# Nanobody substitutions at the surface of acyl carrier protein

The target was acyl carrier protein from Mesangiospermae.

Target sequence: MAAAAGTSISALSGSRSLQLNQAKPETVNKVCEIVKKQLALPADSAVTGESKFAELGADSLDTVEIVMGLEEEFGISVEEDSAQSILTVQDAADMIEKLAGEKSA

Starting nanobody, numbered sequentially along its chain: EVQLAESGGGLVEPGGSLRLSCAASGRIFDILVMGWGRQAPGKQRELVATINSDGRIRYVDSVKGRFTISRDNAKNTVYLQMNSLKPEDTAVYYCNALREDSDGYRYFSWGQGTQVTVSS

This is the structural model for those sequences.
């Protein structure tokens, strides 16, 4: 039985296997660093994927700067009105990987 | 969906001035921030200036003292007054807006861009 490499995703039983598209930890960490820089938070601040931008003190201007910092870092463009899932650092990282389309992996 | 319509771009000599405008229409919601980014040939788009509904403003360091952003909340319009223009300011300038609906969902959008060229 040769590789089912491209077919492992097709296991769509009652378990939400397609729900495994969370961003890589590397991307989450990069977003954390950008958020710390844009918000001028201490380097040792506890920013994680679960952190909410509002709870970190991000106001409306900070949110735009964070988006721009992310676009610059990851080479993406946020061209769509699709901000409803951008509440936490993890949400931003997930959006980045979706937009980047870097599927060569 | 929202439409962001930029205008005011053009060709200008170094040291000159231009004023960009951008009007938002369509599904505007509550516009939290309006601003400007720019993208020079072969480079990534960079933020230039932002202004929120309370009038708080931020600029990238390279334009401080030369560019002035303002907005007219009643007209959903943002302006960028660009003075003392330099060849390195040559880029497509894009309007942006961060909006929030009544449920707290946020929407970020770019406009289509307007060309600014600074050359002799």
């Amino acid at each position: 039985m040769a590789a089912a490499a491209g077919t492992s995703i097709s296991a769509l039983s009652g378990s939400r296997s397609l729900q495994l598209n969370q961003a890589k930890p590397e991307t989450v960490n990069k977003v954390c660093e950008i958020v710390k820089k844009q918000l001028a938070l201490p380097a040792d601040s506890a920013v994680t994927g679960e952190s909410k931008f509002a709870e970190l003190g991000a106001d409306s201007l900070d949110t735009v700067e964070i988006v721009m910092g992310l676009e610059e870092e990851f080479g993406i463009s946020v061209e769509e009105d699709s901000a409803q899932s951008i509440l936490t650092v993890q949400d931003a990282a997930d959006m980045i990987e979706k937009l980047a389309g870097e599927k060569s992996a | 969906e929202v439409q962001l319509a930029e205008s005011g771009g053009g060709l200008v000599e170094p040291g000159g001035s231009l004023r960009l405008s951008c009007a938002a229409s369509g599904r505007i919601f509550d516009i939290l921030v309006m601003g400007w980014g720019r993208q020079a040939p072969g480079k990534q788009r960079e933020l230039v200036a932002t202004i929120n509904s309370d009038g708080r403003i931020r600029y990238v360091d390279s334009v401080k003292g030369r560019f002035t952003i303002s907005r007219d909340n009643a007209k959903n319009t943002v302006y960028l007054q660009m003075n003392s223009l330099k060849p390195e300011d040559t880029a497509v300038y894009y309007c942006n807006a961060l909006r929030e609906d009544s449920d707290g969902y946020r929407y970020f959008s770019w406009g289509q861009g307007t060309q600014v060229t600074v050359s002799s």

All structures and binding outcomes described here were computed, with no affinity measurements to back them.

## CDR1, CDR3 and the helix beginning at target Ser60

The first round, L32F in CDR1, was predicted to be deleterious. Binder Leu32 had rested against target Ser60, at the start of a helix, and with phenylalanine there the nanobody could not be placed reliably. The rigid ring may have been too bulky for that spot. The starting design remained the incumbent.

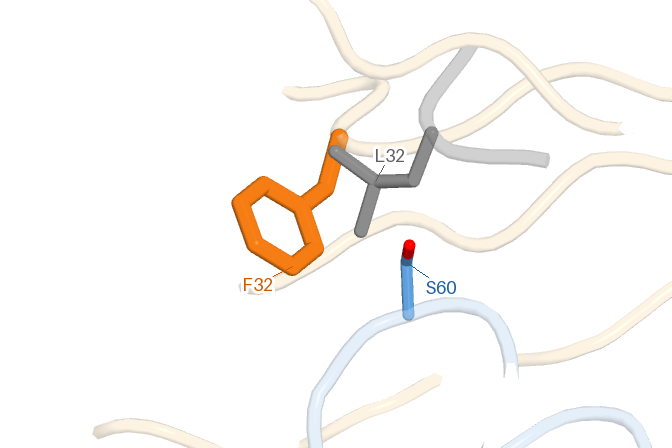
L32F beside target Ser60, with the old side chain in gray, the new one in orange and the target in blue. In every panel, a dashed line is a polar contact in that particular model; some don't hold up in repeat predictions, and the text doesn't count them.

R99H, in CDR3, was predicted to be neutral and was not kept. Binder Arg99 had formed a salt bridge with target Asp81, whereas histidine found no lasting partner. Binder Leu32 also left target Ser60, and binder Arg106 lost its hydrogen bond to target Thr63. These interactions apparently contributed little on balance.

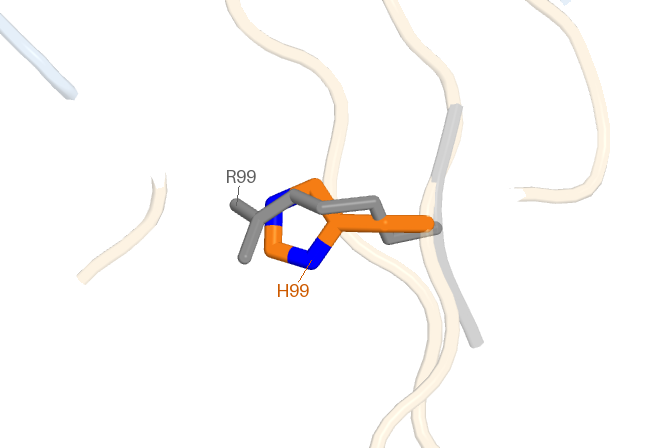
R99H, with the old binder superposed on the new pose and no target residue near enough to draw.

Combining L98P, R99N, Y105R and Y107S in CDR3 was expected to hurt badly. In the incumbent, binder Leu98 lay against target Thr63 and Val64, Arg99 paired with target Asp81, Tyr107 grazed target Ala83, and Tyr105 had no consistent contact. The variant gave no trustworthy complex and was dropped. Proline could have both reduced the nonpolar contact and bent the loop, but its effect was not isolated.

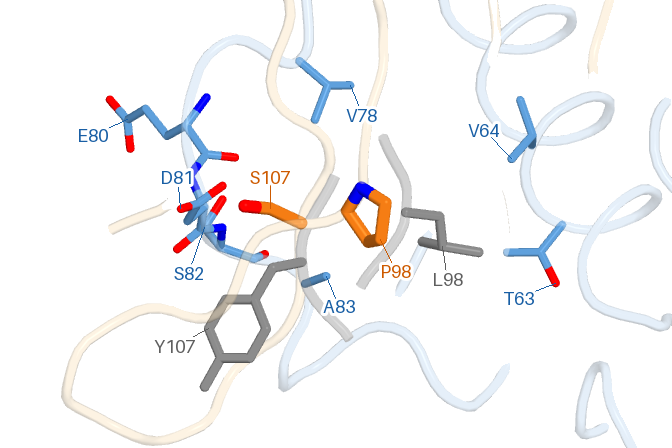
L98P and Y107S overlaid on the earlier pose, near target Thr63, Val64, Asp81 and Ala83.

Back in CDR1, L32I was expected to make little difference. Isoleucine sat against target Ser60 as leucine had, while binder Arg106 gained packing on target Thr63 and a hydrogen bond to the backbone of target Ala58. Taken with the phenylalanine result, this suggested room for a medium aliphatic side chain at position 32. Leucine stayed.

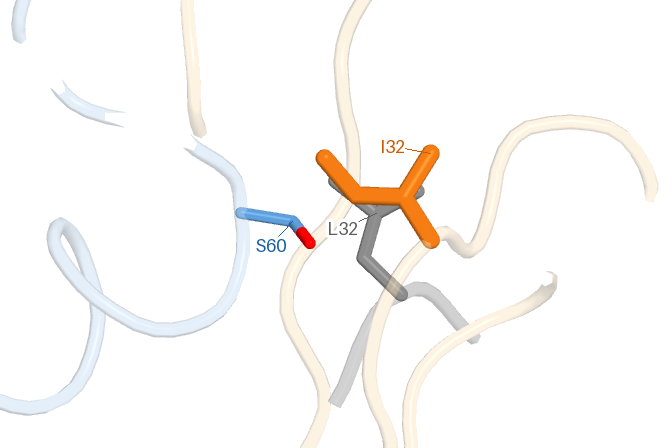
L32I next to target Ser60.

## CDR2, CDR3 and the surface around target Leu61 and Val64

The round carrying N52A, R99K, Y107Q and F108R was predicted to be strongly deleterious, and the set was discarded. Binder Asn52 had lain against target Leu61, and binder Phe108 had covered a hydrophobic patch of target Val64, Val67 and Val78. No dependable pose emerged afterwards. Burying arginine's charge among valines was a plausible cause, although the other three substitutions could have contributed.

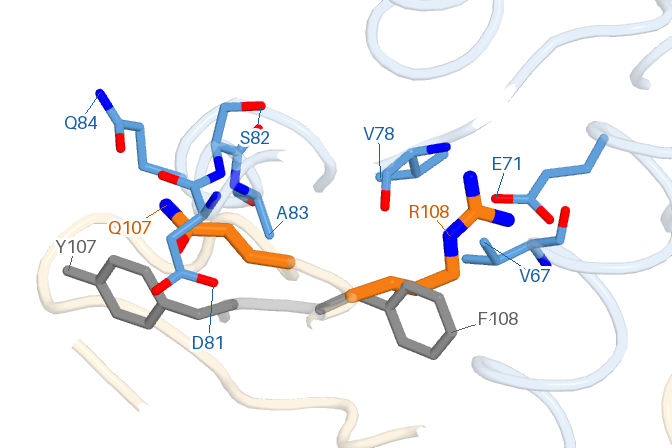
F108R and Y107Q placed on the earlier pose, with target residues including Val67, Glu71, Val78 and Ala83.

R99G alone was expected to hurt severely, so arginine was retained. The variant had no convincing binding mode. Losing the salt bridge to target Asp81 could hardly explain that, since histidine had lost it without penalty. More likely, glycine gave the backbone too much freedom next to binder Leu98 and loosened CDR3.

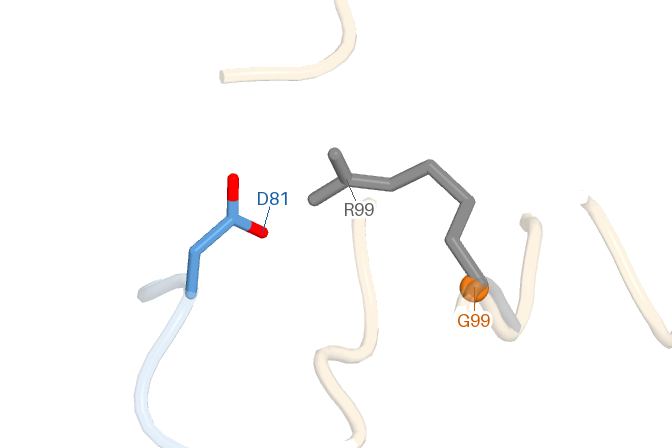
R99G superposed on the earlier pose, beside target Asp81.

In CDR2, the prediction for R58Q was neutral. Binder Arg58 had made salt bridges with target Asp62 and Glu65 while lying along Leu61 and Glu65. Glutamine kept only the Leu61 contact, and binder Val33 and Asn52 lost their packing on that same leucine. Although arginine complemented this acidic surface, its charge seemed dispensable. The incumbent stood.

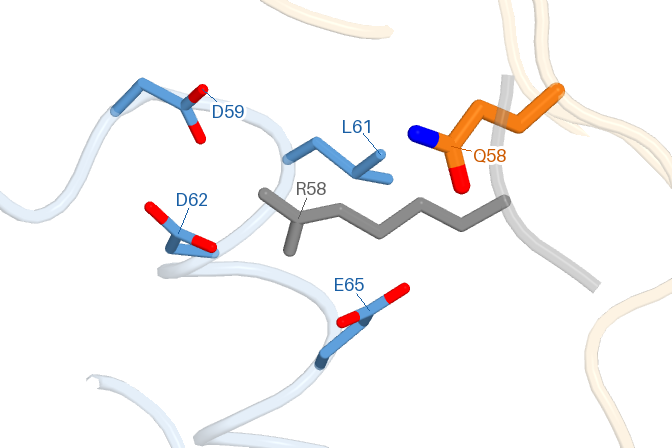
R58Q among target Asp59, Leu61, Asp62 and Glu65.

Together, R58P, L98K, R99P and Y105N were predicted to be highly deleterious and went no further. They replaced the binder arginines facing target Asp62, Glu65 and Asp81, along with the leucine on target Thr63 and Val64, and left the pose uncertain. Each arginine had already been replaced harmlessly, so the likelier causes were backbone distortion by the prolines or lysine's charge against the valine. The round could not separate these.

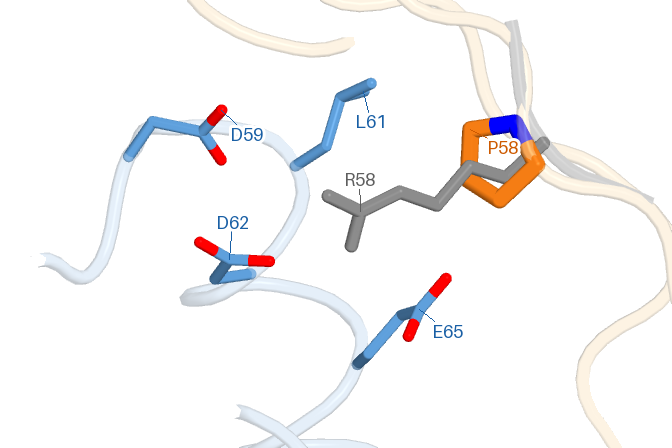
R58P mapped onto the earlier pose, facing target Asp59, Leu61, Asp62 and Glu65.

## CDR3 and the target stretch from Glu80 to Leu87

Y107N was expected to hurt, and tyrosine stayed. Binder Tyr107 had only brushed target Ala83, yet with asparagine the complex could no longer be modelled with confidence. So slight a contact did not explain the loss; perhaps the ring supported the shape of CDR3 itself.

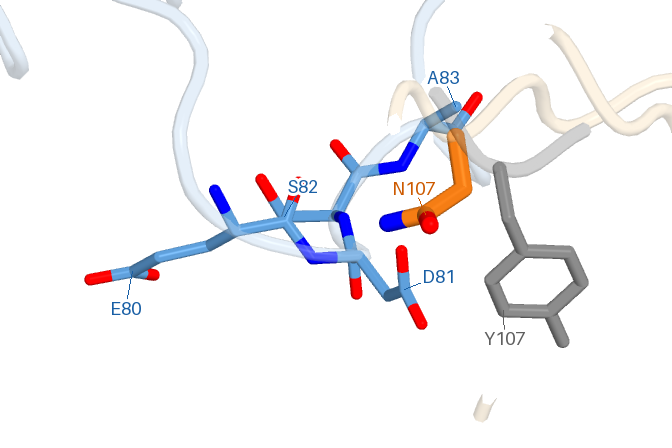
Y107N overlaid on the earlier pose, near target Glu80, Asp81, Ser82 and Ala83.

One residue away, R106M was predicted to be beneficial, and this variant became the incumbent. Binder Arg106 had hydrogen-bonded to target Thr63. Methionine instead nestled against target Thr63 and Ile86, and its backbone formed a hydrogen bond with the backbone of Ile86. An uncharged side chain probably settled more easily on this partly nonpolar surface, letting the two main chains meet.

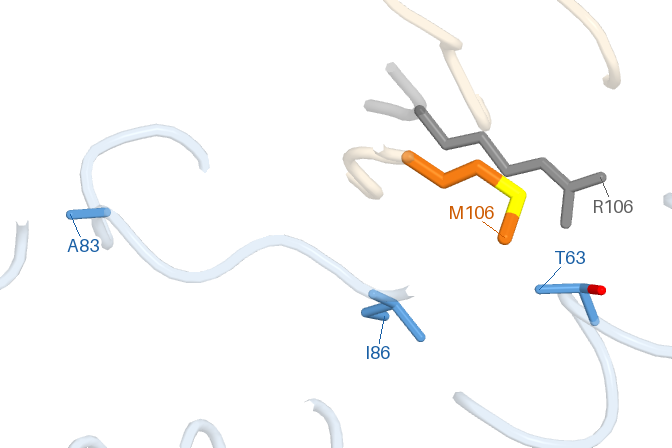
R106M with target Thr63, Ala83 and Ile86.

On that background, N52L, R99K, F108L and S109N were expected to hurt greatly and were rejected. In the new incumbent, binder Arg99 and Ser109 only skimmed target Glu80, while Asn52 still met target Leu61 and Phe108 still spanned target Val64, Val67 and Val78. The variant had no well-defined placement. Leucine may have covered the valines less fully than the ring had, but both sets that replaced Phe108 also changed Asn52 and Arg99, so the cause remained open.

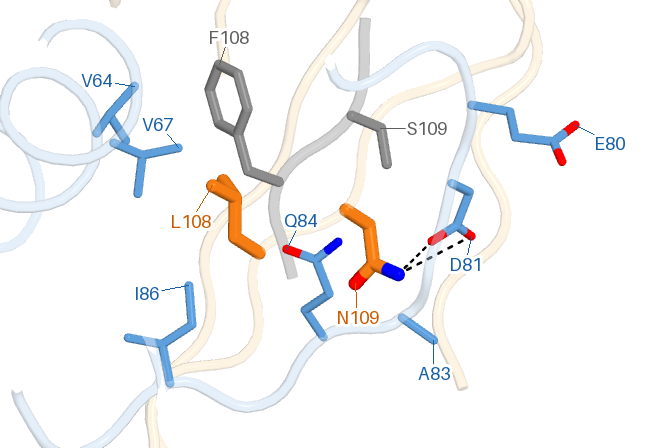
F108L and S109N, with target residues including Val64, Val67, Glu80 and Asp81.

Y105R was predicted to be neutral and was not carried forward. Binder Tyr105 by now leaned on target Ser85, and arginine did the same. That contact seemed to need neither an aromatic ring nor a particular charge.

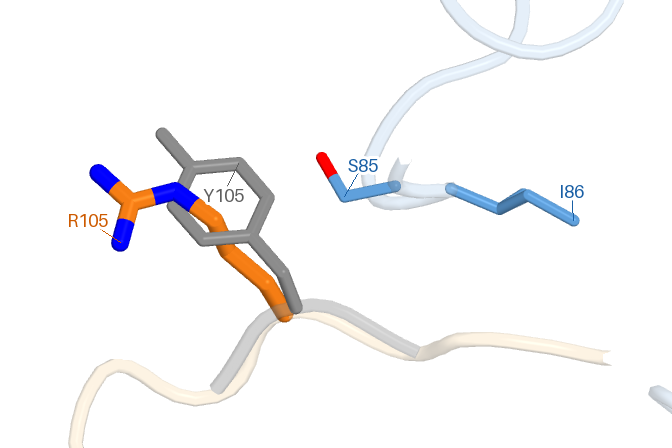
Y105R beside target Ser85 and Ile86.

The combination of D30N, D54G, Y105R and M106Q was expected neither to help nor to hurt, leaving the incumbent in place. Binder positions 30 and 54 had no persistent target contact before or after, and Arg105 again met target Ser85. Binder Gln106 gave up methionine's packing on target Thr63 and Ile86 but preserved the main-chain hydrogen bond to Ile86. That bond may therefore have mattered more than the packing, unless the accompanying substitutions masked a loss.

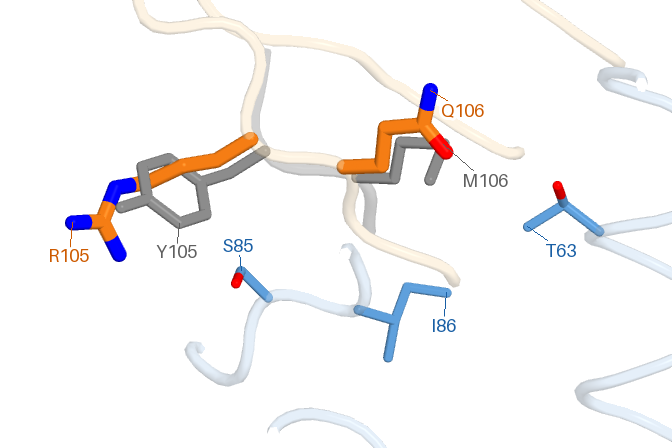
M106Q and Y105R near target Thr63, Ser85 and Ile86.

## The loops around the rim

I51V, in CDR2, was predicted to be neutral. Isoleucine and valine both made only glancing contact with target Leu61, so removing one carbon presumably cost little. Binder Trp110 picked up packing against target Glu71 without evident benefit, and isoleucine was retained.

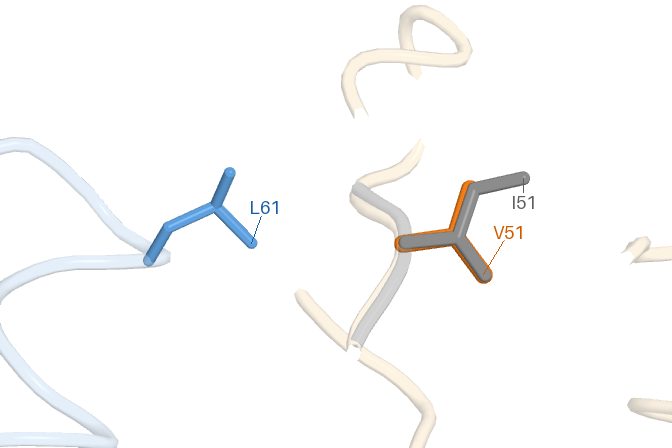
I51V near target Leu61.

The round with F29G, R56E, Y105N and M106L was expected to help, and all four substitutions passed into the incumbent. Binder Leu106 kept the backbone hydrogen bond and packing with target Ile86, and exchanged the contact with target Thr63 for one with Leu87. Binder Asn105 stayed against target Ser85, while position 29 had no stable target contact in either form.

Other changes looked unfavorable. Binder Arg56 had formed a salt bridge with target Asp59 and lain on Leu61, whereas Glu56 brought a negative charge close to that aspartate. In the binder framework, Gln44 lost its contact with target Glu72, and Arg45 its hydrogen bond to target Ser77. Leucine's fit against two aliphatic neighbors might have outweighed these costs, but no single substitution could be credited.

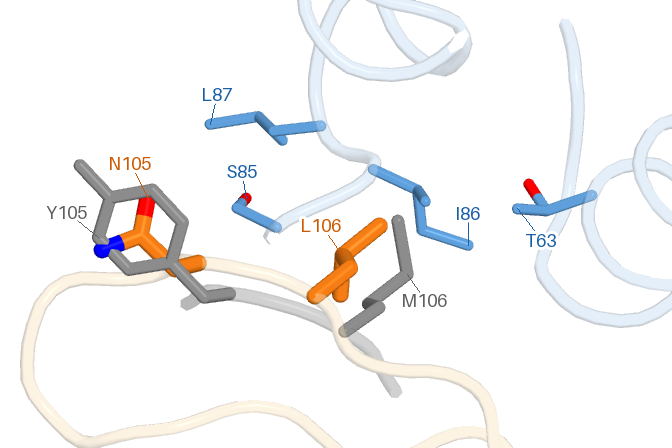
M106L and Y105N with target Thr63, Ser85, Ile86 and Leu87.

D103Y, in CDR3, was predicted to be neutral and was not adopted. Neither aspartate nor tyrosine engaged the target consistently, so the ring apparently had nothing there to cover. New contacts appeared between binder Leu47 and target Glu65, and between binder Glu56 and target Leu61, without shifting the outcome.

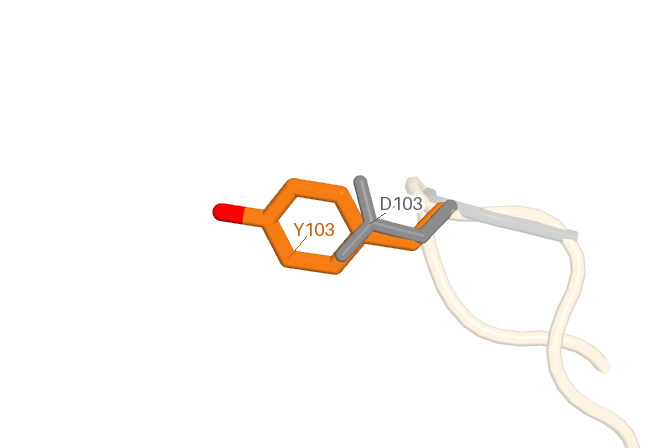
D103Y, with no target residue close enough to show.

## The whole interface

The best design carried F29G, R56E, Y105N and R106L relative to the start. It was predicted to be far better than the starting nanobody, though its interface was modelled with only moderate confidence.

Final sequence: EVQLAESGGGLVEPGGSLRLSCAASGRIGDILVMGWGRQAPGKQRELVATINSDGEIRYVDSVKGRFTISRDNAKNTVYLQMNSLKPEDTAVYYCNALREDSDGNLYFSWGQGTQVTVSS

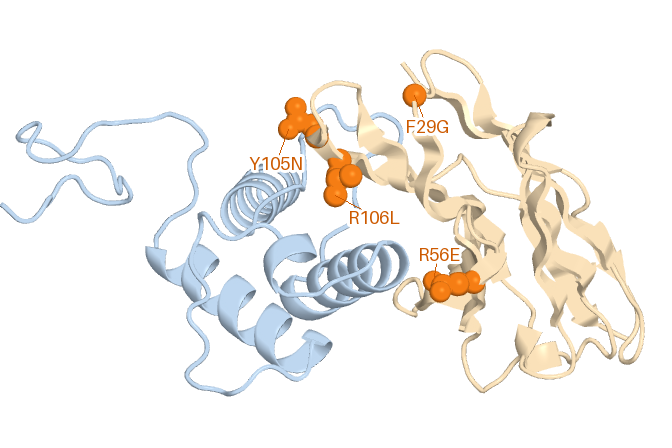
The final complex, with the target in pale blue, the binder in pale orange and side chains that differ from the start as orange spheres.

The predictions favored nonpolar cover for the target surface around Val64. Binder Val33 and Leu98 covered the start of that helix, Leu47 met target Val64 and Met68, and Phe108 spanned the three valines. Binder Trp110 lay on target Met68 and Val78 and hydrogen-bonded to Glu71. Support for these positions came mainly from the modelled contacts, since Leu98 and Phe108 were changed only in groups and the others never were.

The clearest single gain came at binder position 106, where the predictions favored an uncharged residue whose backbone could pair with target Ile86, with methionine or leucine in the improved designs. They also favored keeping binder Tyr107, which ended up along target Ala83, Gln84 and Ser85, and leucine or isoleucine at position 32. Position 105 accepted varied side chains.

Charge pairing mattered less than this acidic target might suggest. Binder Arg58 finished bridging target Asp59, Asp62 and Glu65, and binder Arg45 paired with target Glu71, yet glutamine at 58 and histidine at 99 had each been tolerated. The predictions argued against phenylalanine at 32, glycine at 99 and asparagine at 107 and, less certainly, against prolines at 58, 98 or 99 and charged side chains in place of Leu98 or Phe108.